The target was the arsenite efflux transporter metallochaperone ArsD from an unclassified Fusobacterium.

Target sequence: MKKISIFEPPLSNATGGCGVIVNPELLRITGIISALRNKGIEAERYNYVIDFKKFEENSIVKDFIEKNGVEKLPLVLVEDKIVKAGGYPTKEEILEWLGVSEEF

Starting nanobody (numbered sequentially, not by an antibody scheme): QVQLQESGGGLVQPGGSLRLSCAASGSIKRILGAGWYRQTPGNQRELVATIDAFNYKKYADSLKGRFTISRENAENTVYLQMNSLKPEDTAIYYCKYVIVDEDDNELDYWGQGTQVTVSS

The predicted pose of the binder on its target:
Amino acid sequence: MKKISIFEPPLSNATGGCGVIVNPELLRITGIISALRNKGIEAERYNYVIDFKKFEENSIVKDFIEKNGVEKLPLVLVEDKIVKAGGYPTKEEILEWLGVSEEF
Amino acid sequence: QVQLQESGGGLVQPGGSLRLSCAASGSIKRILGAGWYRQTPGNQRELVATIDAFNYKKYADSLKGRFTISRENAENTVYLQMNSLKPEDTAIYYCKYVIVDEDDNELDYWGQGTQVTVSS
Repeated sequence: MKKISIFEPPLSNATGGCGVIVNPELLRITGIISALRNKGIEAERYNYVIDFKKFEENSIVKDFIEKNGVEKLPLVLVEDKIVKAGGYPTKEEILEWLGVSEEF
Repeated sequence: QVQLQESGGGLVQPGGSLRLSCAASGSIKRILGAGWYRQTPGNQRELVATIDAFNYKKYADSLKGRFTISRENAENTVYLQMNSLKPEDTAIYYCKYVIVDEDDNELDYWGQGTQVTVSS
């Protein structure tokens, strides 16, 4: 079963300084990740500040940020390959990348 | 308790060069980024250059090619090399650090400012 990982930007960048408003994309991706885990699929989310060591130890992510900056996060990896940058994946994209034919 | 030590400013003729430095010390868990901003009287501070923890560099468009930012990790010091200086580069230059403290708070620290004057 393939693994999906999402490397997310700092929370301060996510809110833009206009006060805390729930980001609908974060709610959507939380549900998708939960559903993937319920199917036994390895799915992880890492925050830039809290999970910094995960960014630092991954040479693919480290090189991406060095070239593009944190403004181009979130970064989506499947089996250590970048499949998307600058946005969260859709359910349809995840199904295609993971090769899963049934809906969740 | 983070302290910033700025140096390297002063008076220079047009076409000359200066190298600014800014060293950070104190209770720092991690440095996420650092850089310089500049300000003239009556105006807002404007971005000059930044560098992050993974060496991603960003420059103001008007300064591209004349200024170079770099850092020395062993001393928590960031440098701004300013070449081909023009009178319009005259300003107070402020260094800024973005750090993570021991409680995982993301905090901004500003230097006191360093005067750069470019005059014939």

All structures and binding outcomes described here were predicted by computation, and none was measured.

## Mutant 1: position 53

The binder was changed from A to I at position 53, in CDR2, where the alanine lay against target F52. With this swap, the nanobody was predicted to be about as tight a partner as the parent sequence, meaning the best design so far. The isoleucine also touched F52, so its extra bulk apparently fitted without adding anything useful. It was not kept.

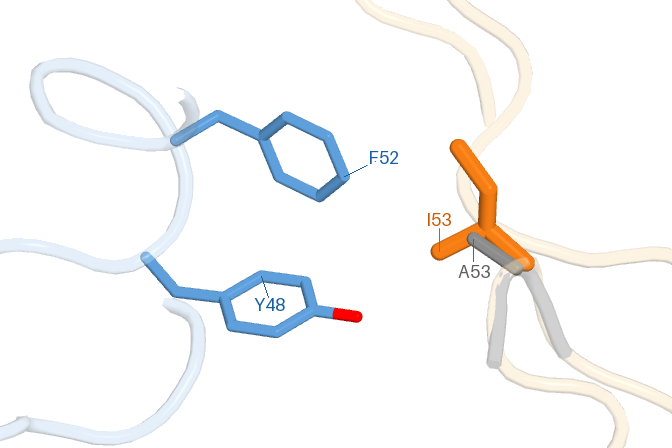
A to I at binder position 53 near target Y48 and F52, with the old side chain gray, the new one orange and target residues blue. Only one of the repeated predictions is pictured each time, with dashes for its possible hydrogen bonds; only those that persist from model to model count as bonds in the text.

## Mutant 2: position 106

The swap was E to R at position 106, in CDR3, where the glutamate hydrogen-bonded to target S12. Following this change, predicted binding was reduced. The mutant could not be placed reliably on the target. A long, positive side chain may have suited this spot poorly, and the glutamate stayed.

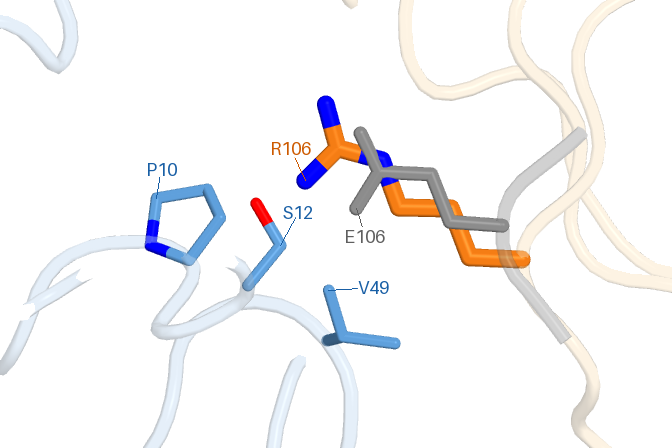
E to R at binder position 106, with target P10, S12 and V49.

## Mutant 3: positions 30 and 56

This mutant combined R to L at position 30, in CDR1, with Y to L at position 56, in CDR2. The arginine had rested on target F52, and the tyrosine on target E66, K67, N68 and G69. Checked in silico, the pair looked like a major downgrade. No dependable binding mode emerged. Leucine may have been a poor match for the polar stretch facing position 56, but either swap could have been responsible. Both were dropped.

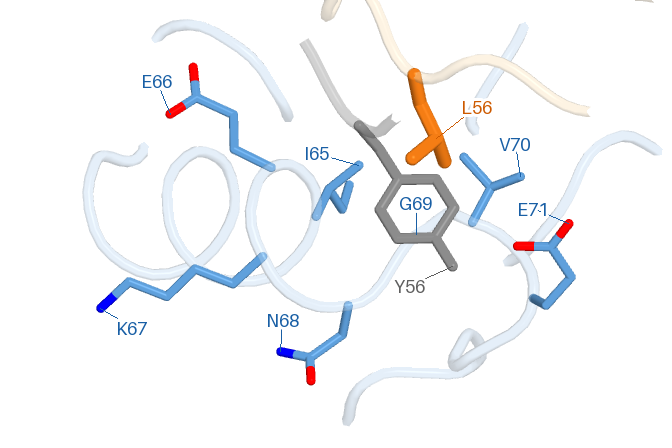
Y to L at binder position 56, with target residues I65 through E71.

## Mutant 4: position 52

The swap was D to S at position 52, in CDR2, where the aspartate only grazed target I65 and V70. Set against the parent sequence, the mutant was inferior in predicted binding. Its placement was uncertain, and it was discarded. Despite its marginal contact, the aspartate may have contributed through its carboxylate, perhaps by steadying the loop.

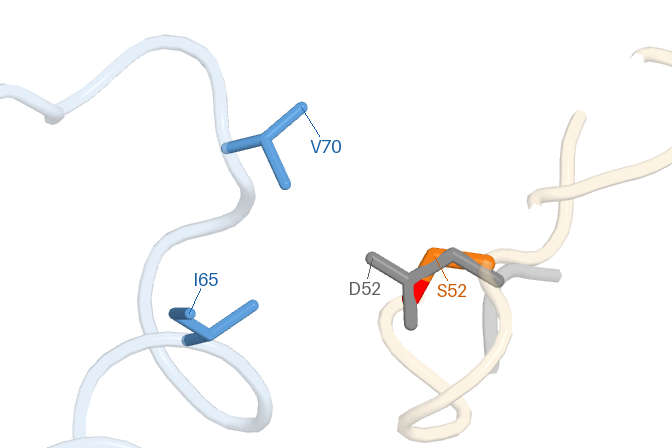
D to S at binder position 52, with target I65 and V70.

## Mutant 5: positions 33 and 106

G to L at position 33, in CDR1, was paired with E to T at position 106. The glycine had no consistent contact with the target, while the glutamate hydrogen-bonded to target S12. Together, the substitutions enhanced predicted affinity, and this mutant became the parent sequence.

Binder L33 made no stable target contact either, and T106 merely brushed target V49, so the contacts did not explain the gain. Replacing a flexible glycine might have stiffened CDR1, but neither swap was tested alone. The bond to S12 was evidently dispensable in this combination.

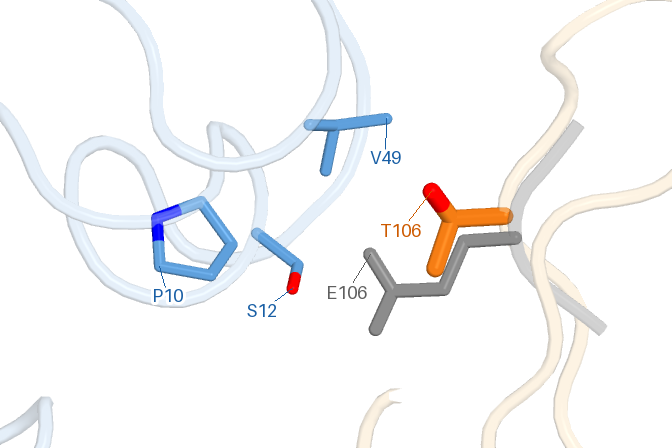
E to T at binder position 106, with target P10, S12 and V49.

## Mutant 6: position 56

The swap was Y to E at position 56, whose ring lay along target E66, K67, N68 and G69. The model indicated that a nanobody carrying it would be a much looser partner. No convincing complex formed, and the tyrosine was retained. The swap removed a flat ring and probably brought a negative charge close to target E66 and nearby backbone carbonyls.

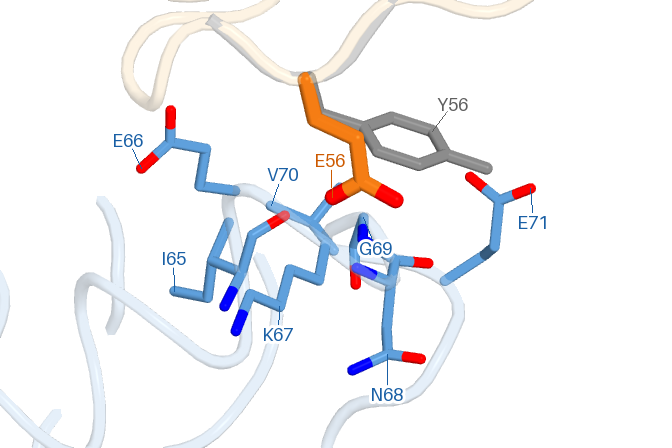
Y to E at binder position 56, laid onto the parent's pose, with target residues I65 through E71.

## Mutant 7: position 56

The swap was Y to H at position 56, again replacing the ring that covered target E66 through G69. Following this change, predicted binding was enhanced. The histidine lay against target E66, N68 and G69 and hydrogen-bonded to the backbone of E66 and G69. Its smaller ring seemed to preserve a flat contact while bringing nitrogens within reach of the main chain. This mutant became the parent sequence.

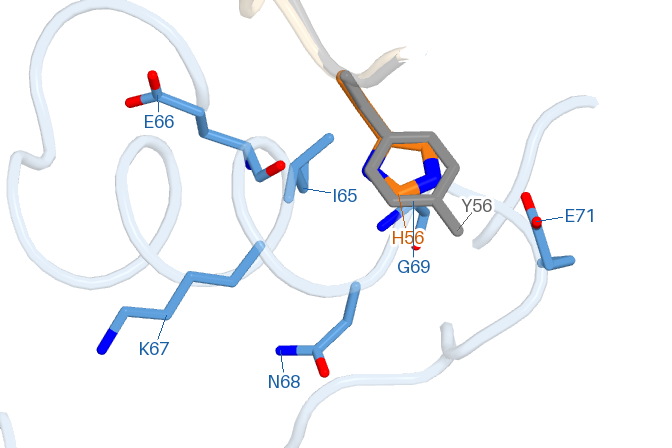
Y to H at binder position 56, with target I65 through G69 and E71.

## Mutant 8: position 32

The swap was L to V at position 32, in CDR1, where the leucine contacted target F52 in the parent sequence. Checked in silico, it looked like a severe downgrade. The valine touched target Y48 instead, and binder R30 gained a hydrogen bond to the backbone of target V49. The shorter side chain probably filled the space beside these aromatic rings less well, although the contacts alone did not account for so large a drop. Leucine was kept.

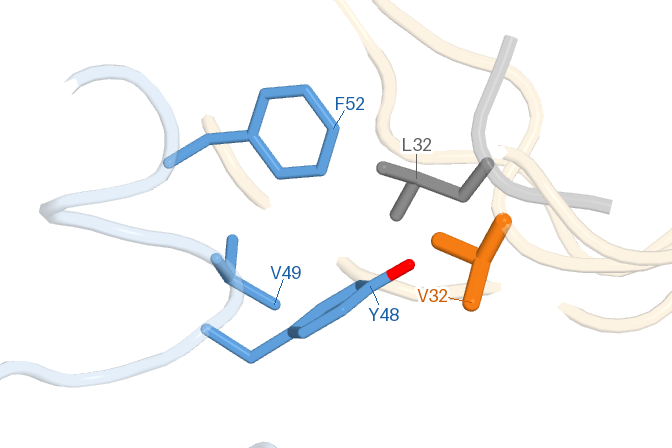
L to V at binder position 32, with target Y48, V49 and F52.

## Mutant 9: positions 30 and 58

R to W at position 30 was combined with K to D at position 58, in CDR2. The arginine had leaned on target F52, and the lysine had formed a salt bridge with target E71. Compared with the parent sequence, the mutant was far inferior in predicted binding. Binder W30 still met F52, whereas D58 had no lasting target contact. Turning a salt bridge into a pair of like charges was a plausible cause, but a cost from the tryptophan could not be excluded. Neither swap was carried forward.

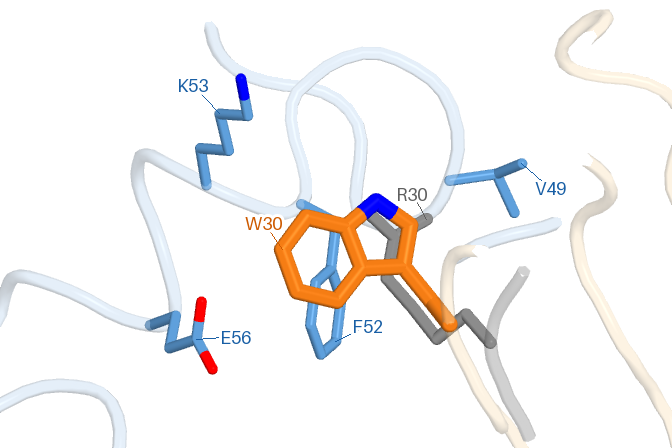
R to W at binder position 30, with target V49, F52, K53 and E56.

## Mutant 10: position 52

The swap was D to V at position 52, where the aspartate lightly touched target I65 and V70. This substitution greatly reduced predicted affinity and was rejected. The valine did not engage the target steadily, and binder F54 lost its contact with target Y48. A branched, nonpolar residue may have distorted CDR2. Like serine, it also lacked the carboxylate.

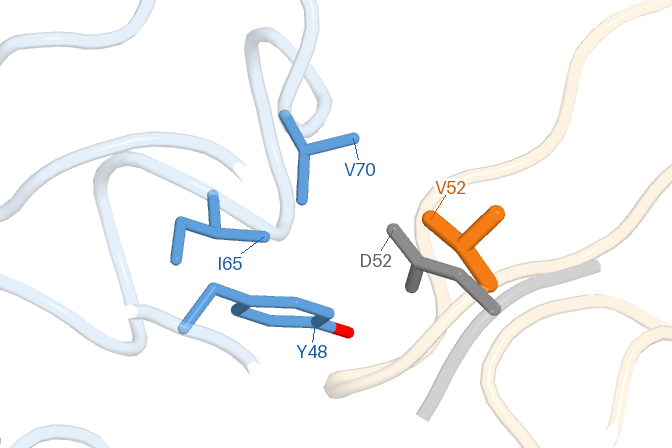
D to V at binder position 52, with target Y48, I65 and V70.

## Mutant 11: position 53

The swap was A to F at position 53, where the alanine adjoined target F52. A nanobody built this way was predicted to be a looser partner. The new ring still contacted target F52, and binder L32 picked up target Y48. Since isoleucine had been tolerated earlier, the larger, rigid ring may have exceeded the available room. Alanine remained.

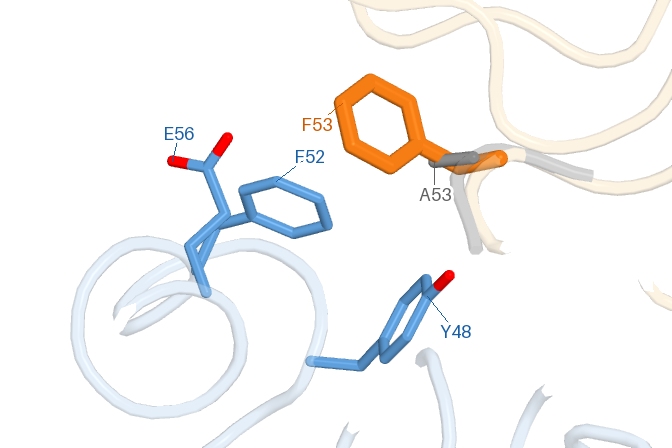
A to F at binder position 53, with target Y48, F52 and E56.

## Mutant 12: position 32

The swap was L to G at position 32, removing the side chain that sat against target F52. Following this change, predicted binding was sharply reduced. The mutant had no well-defined position on the target and was set aside. Together with the valine result, this suggested that the aromatic patch needed a hydrophobic side chain with leucine's reach. Glycine may also have loosened CDR1.

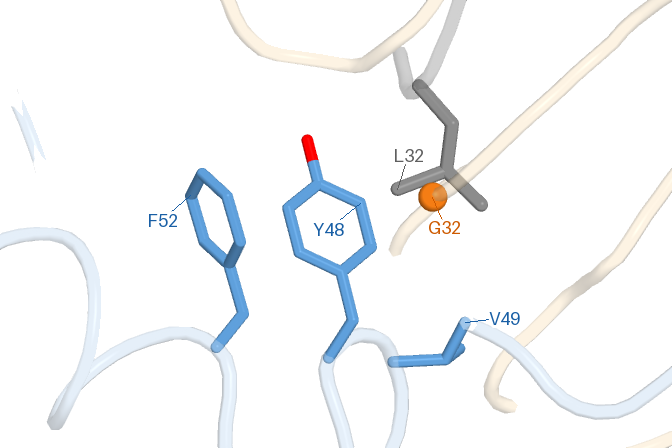
L to G at binder position 32, with target Y48, V49 and F52.

## Mutant 13: positions 53 and 54

A to V at position 53 accompanied F to L at position 54, both in CDR2. The alanine had touched target F52, while the phenylalanine had nestled among target Y48, F52, F55, E56, K62 and I65. Checked in silico, the pair looked like a steep downgrade. No reliable complex was obtained, and both swaps were dropped. The earlier tolerance of isoleucine at position 53 made loss of the ring at 54 the likelier cause, though this mutant could not separate the two.

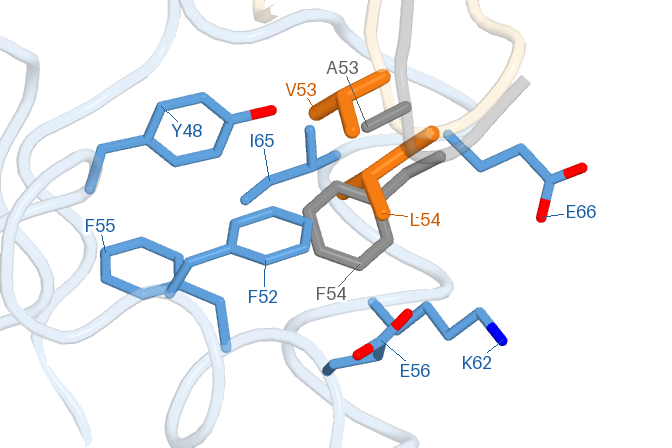
A to V at binder position 53 and F to L at position 54, with target residues including Y48, F52, F55 and I65.

## Mutant 14: position 54

The swap was F to D at position 54, whose ring occupied the largely helical pocket lined by target Y48, F52, F55, E56, K62 and I65. Set against the parent sequence, the mutant was far inferior in modelled binding. It found no credible docking position. A small, charged side chain would presumably have left the hydrophobic surface unfilled and been costly to bury near target E56. Phenylalanine was retained.

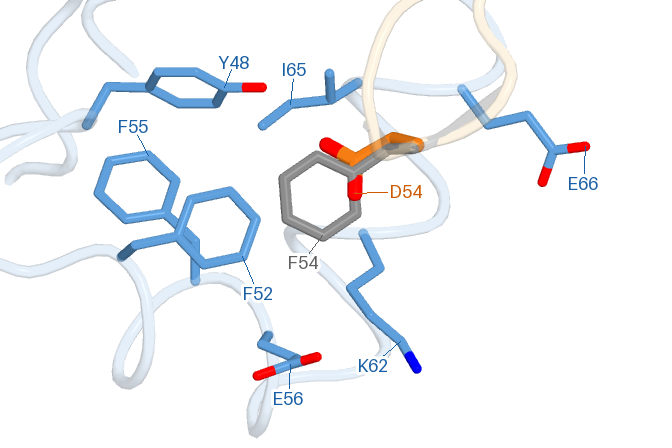
F to D at binder position 54, laid onto the parent's pose, with target residues including Y48, F52, F55, E56 and I65.

## Mutant 15: positions 53 and 56

A to S at position 53 was combined with H to Y at position 56. The alanine had contacted target F52, and the histidine had lain on target E66, N68 and G69, hydrogen-bonding to the backbone of E66 and G69. The two substitutions reduced predicted affinity and were not kept.

The serine still touched F52, and the tyrosine covered E66 through G69 without the backbone bonds. Elsewhere, binder R30 hydrogen-bonded to the backbone of target V49, L32 reached target Y48 and V100 met target V49. These additions did not compensate. The result agreed with the earlier preference for histidine, while the serine's own effect remained unknown.

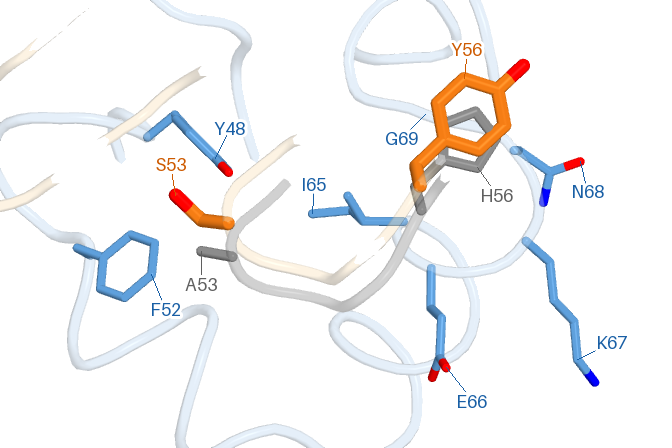
A to S at binder position 53 and H to Y at position 56, with target Y48, F52 and I65 through G69.

## Mutant 16: positions 32 and 56

L to V at position 32 was paired with H to D at position 56. The leucine had rested on target F52, and the histidine had bonded to the backbone of target E66 and G69. With both swaps, the nanobody was predicted to be a far looser partner. Its position on the target was unresolved, and it was discarded. The valine had been very costly alone, so the aspartate's share was unclear, although an acid here might have been repelled much as glutamate apparently was.

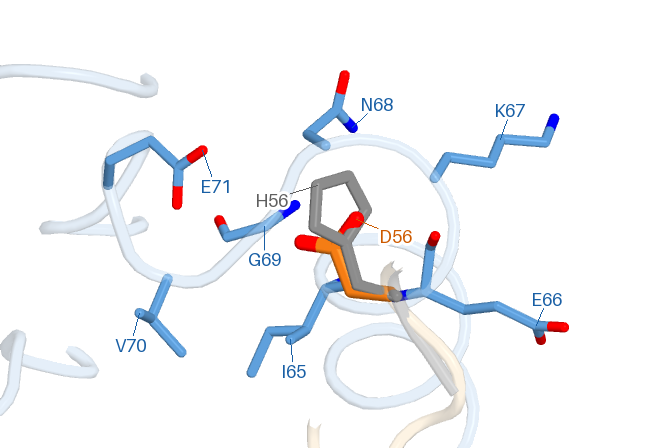
H to D at binder position 56, laid onto the parent's pose, with target residues I65 through E71.

## Mutant 17: position 52

The swap was D to E at position 52, where the aspartate only skimmed target I65 and V70. Following this change, predicted binding was enhanced, and the swap was kept. The glutamate settled against target G69 and V70 and hydrogen-bonded to the V70 backbone. Binder L32 also gained contact with target Y48, and V100 with target V49. The extra methylene probably let the carboxylate reach the main chain, an interaction that neither serine nor valine had shown.

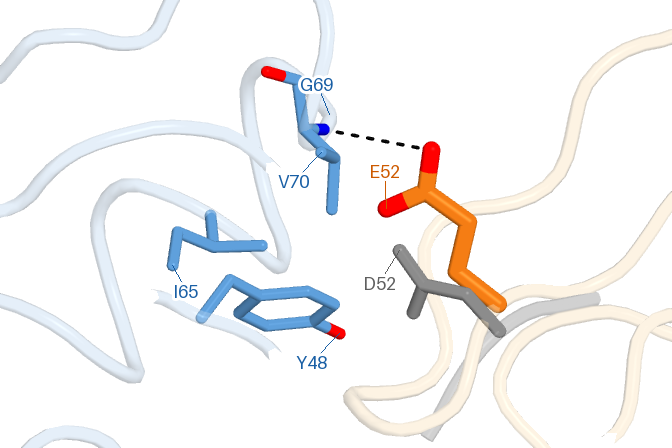
D to E at binder position 52, with target Y48, I65, G69 and V70.

## What the predictions favored

The best design carried G to L at position 33, D to E at position 52, Y to H at position 56 and E to T at position 106. Its predicted binding was far better than that of the starting nanobody, and its interface was modelled with confidence.

Final sequence: QVQLQESGGGLVQPGGSLRLSCAASGSIKRILLAGWYRQTPGNQRELVATIEAFNHKKYADSLKGRFTISRENAENTVYLQMNSLKPEDTAIYYCKYVIVDEDDNTLDYWGQGTQVTVSS

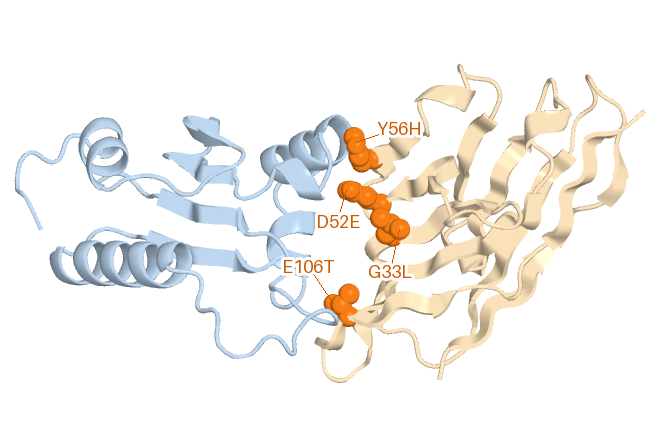
The whole final complex, with the target pale blue, the binder pale orange and side chains that differ from the start shown as orange spheres.

The predictions favored a hydrophobic anchor with polar contacts beside it, supplied mostly by CDR2. The anchor was the aromatic ring of binder F54, set among target Y48, F52, F55, E56, K62 and I65. Around it, binder L32 ended on target Y48, R30 and A53 on target F52, and V100 on target V49. Position 32 needed leucine's length, while position 53 accepted alanine or isoleucine.

Along target E66 through E71, the models preferred side chains able to bond to the backbone. In the final design, binder H56 did so at target E66, K67 and G69, and binder E52 at target V70. Binder K58 paired with target E71, which argued for a positive charge there, though it was never varied alone. Binder L33 and T106 were supported only as a pair.

The predictions disfavored shortening position 32, losing the ring at 54, and placing an acid at 54 or 56. They also weighed against serine or valine at 52, phenylalanine at 53 and arginine at 106.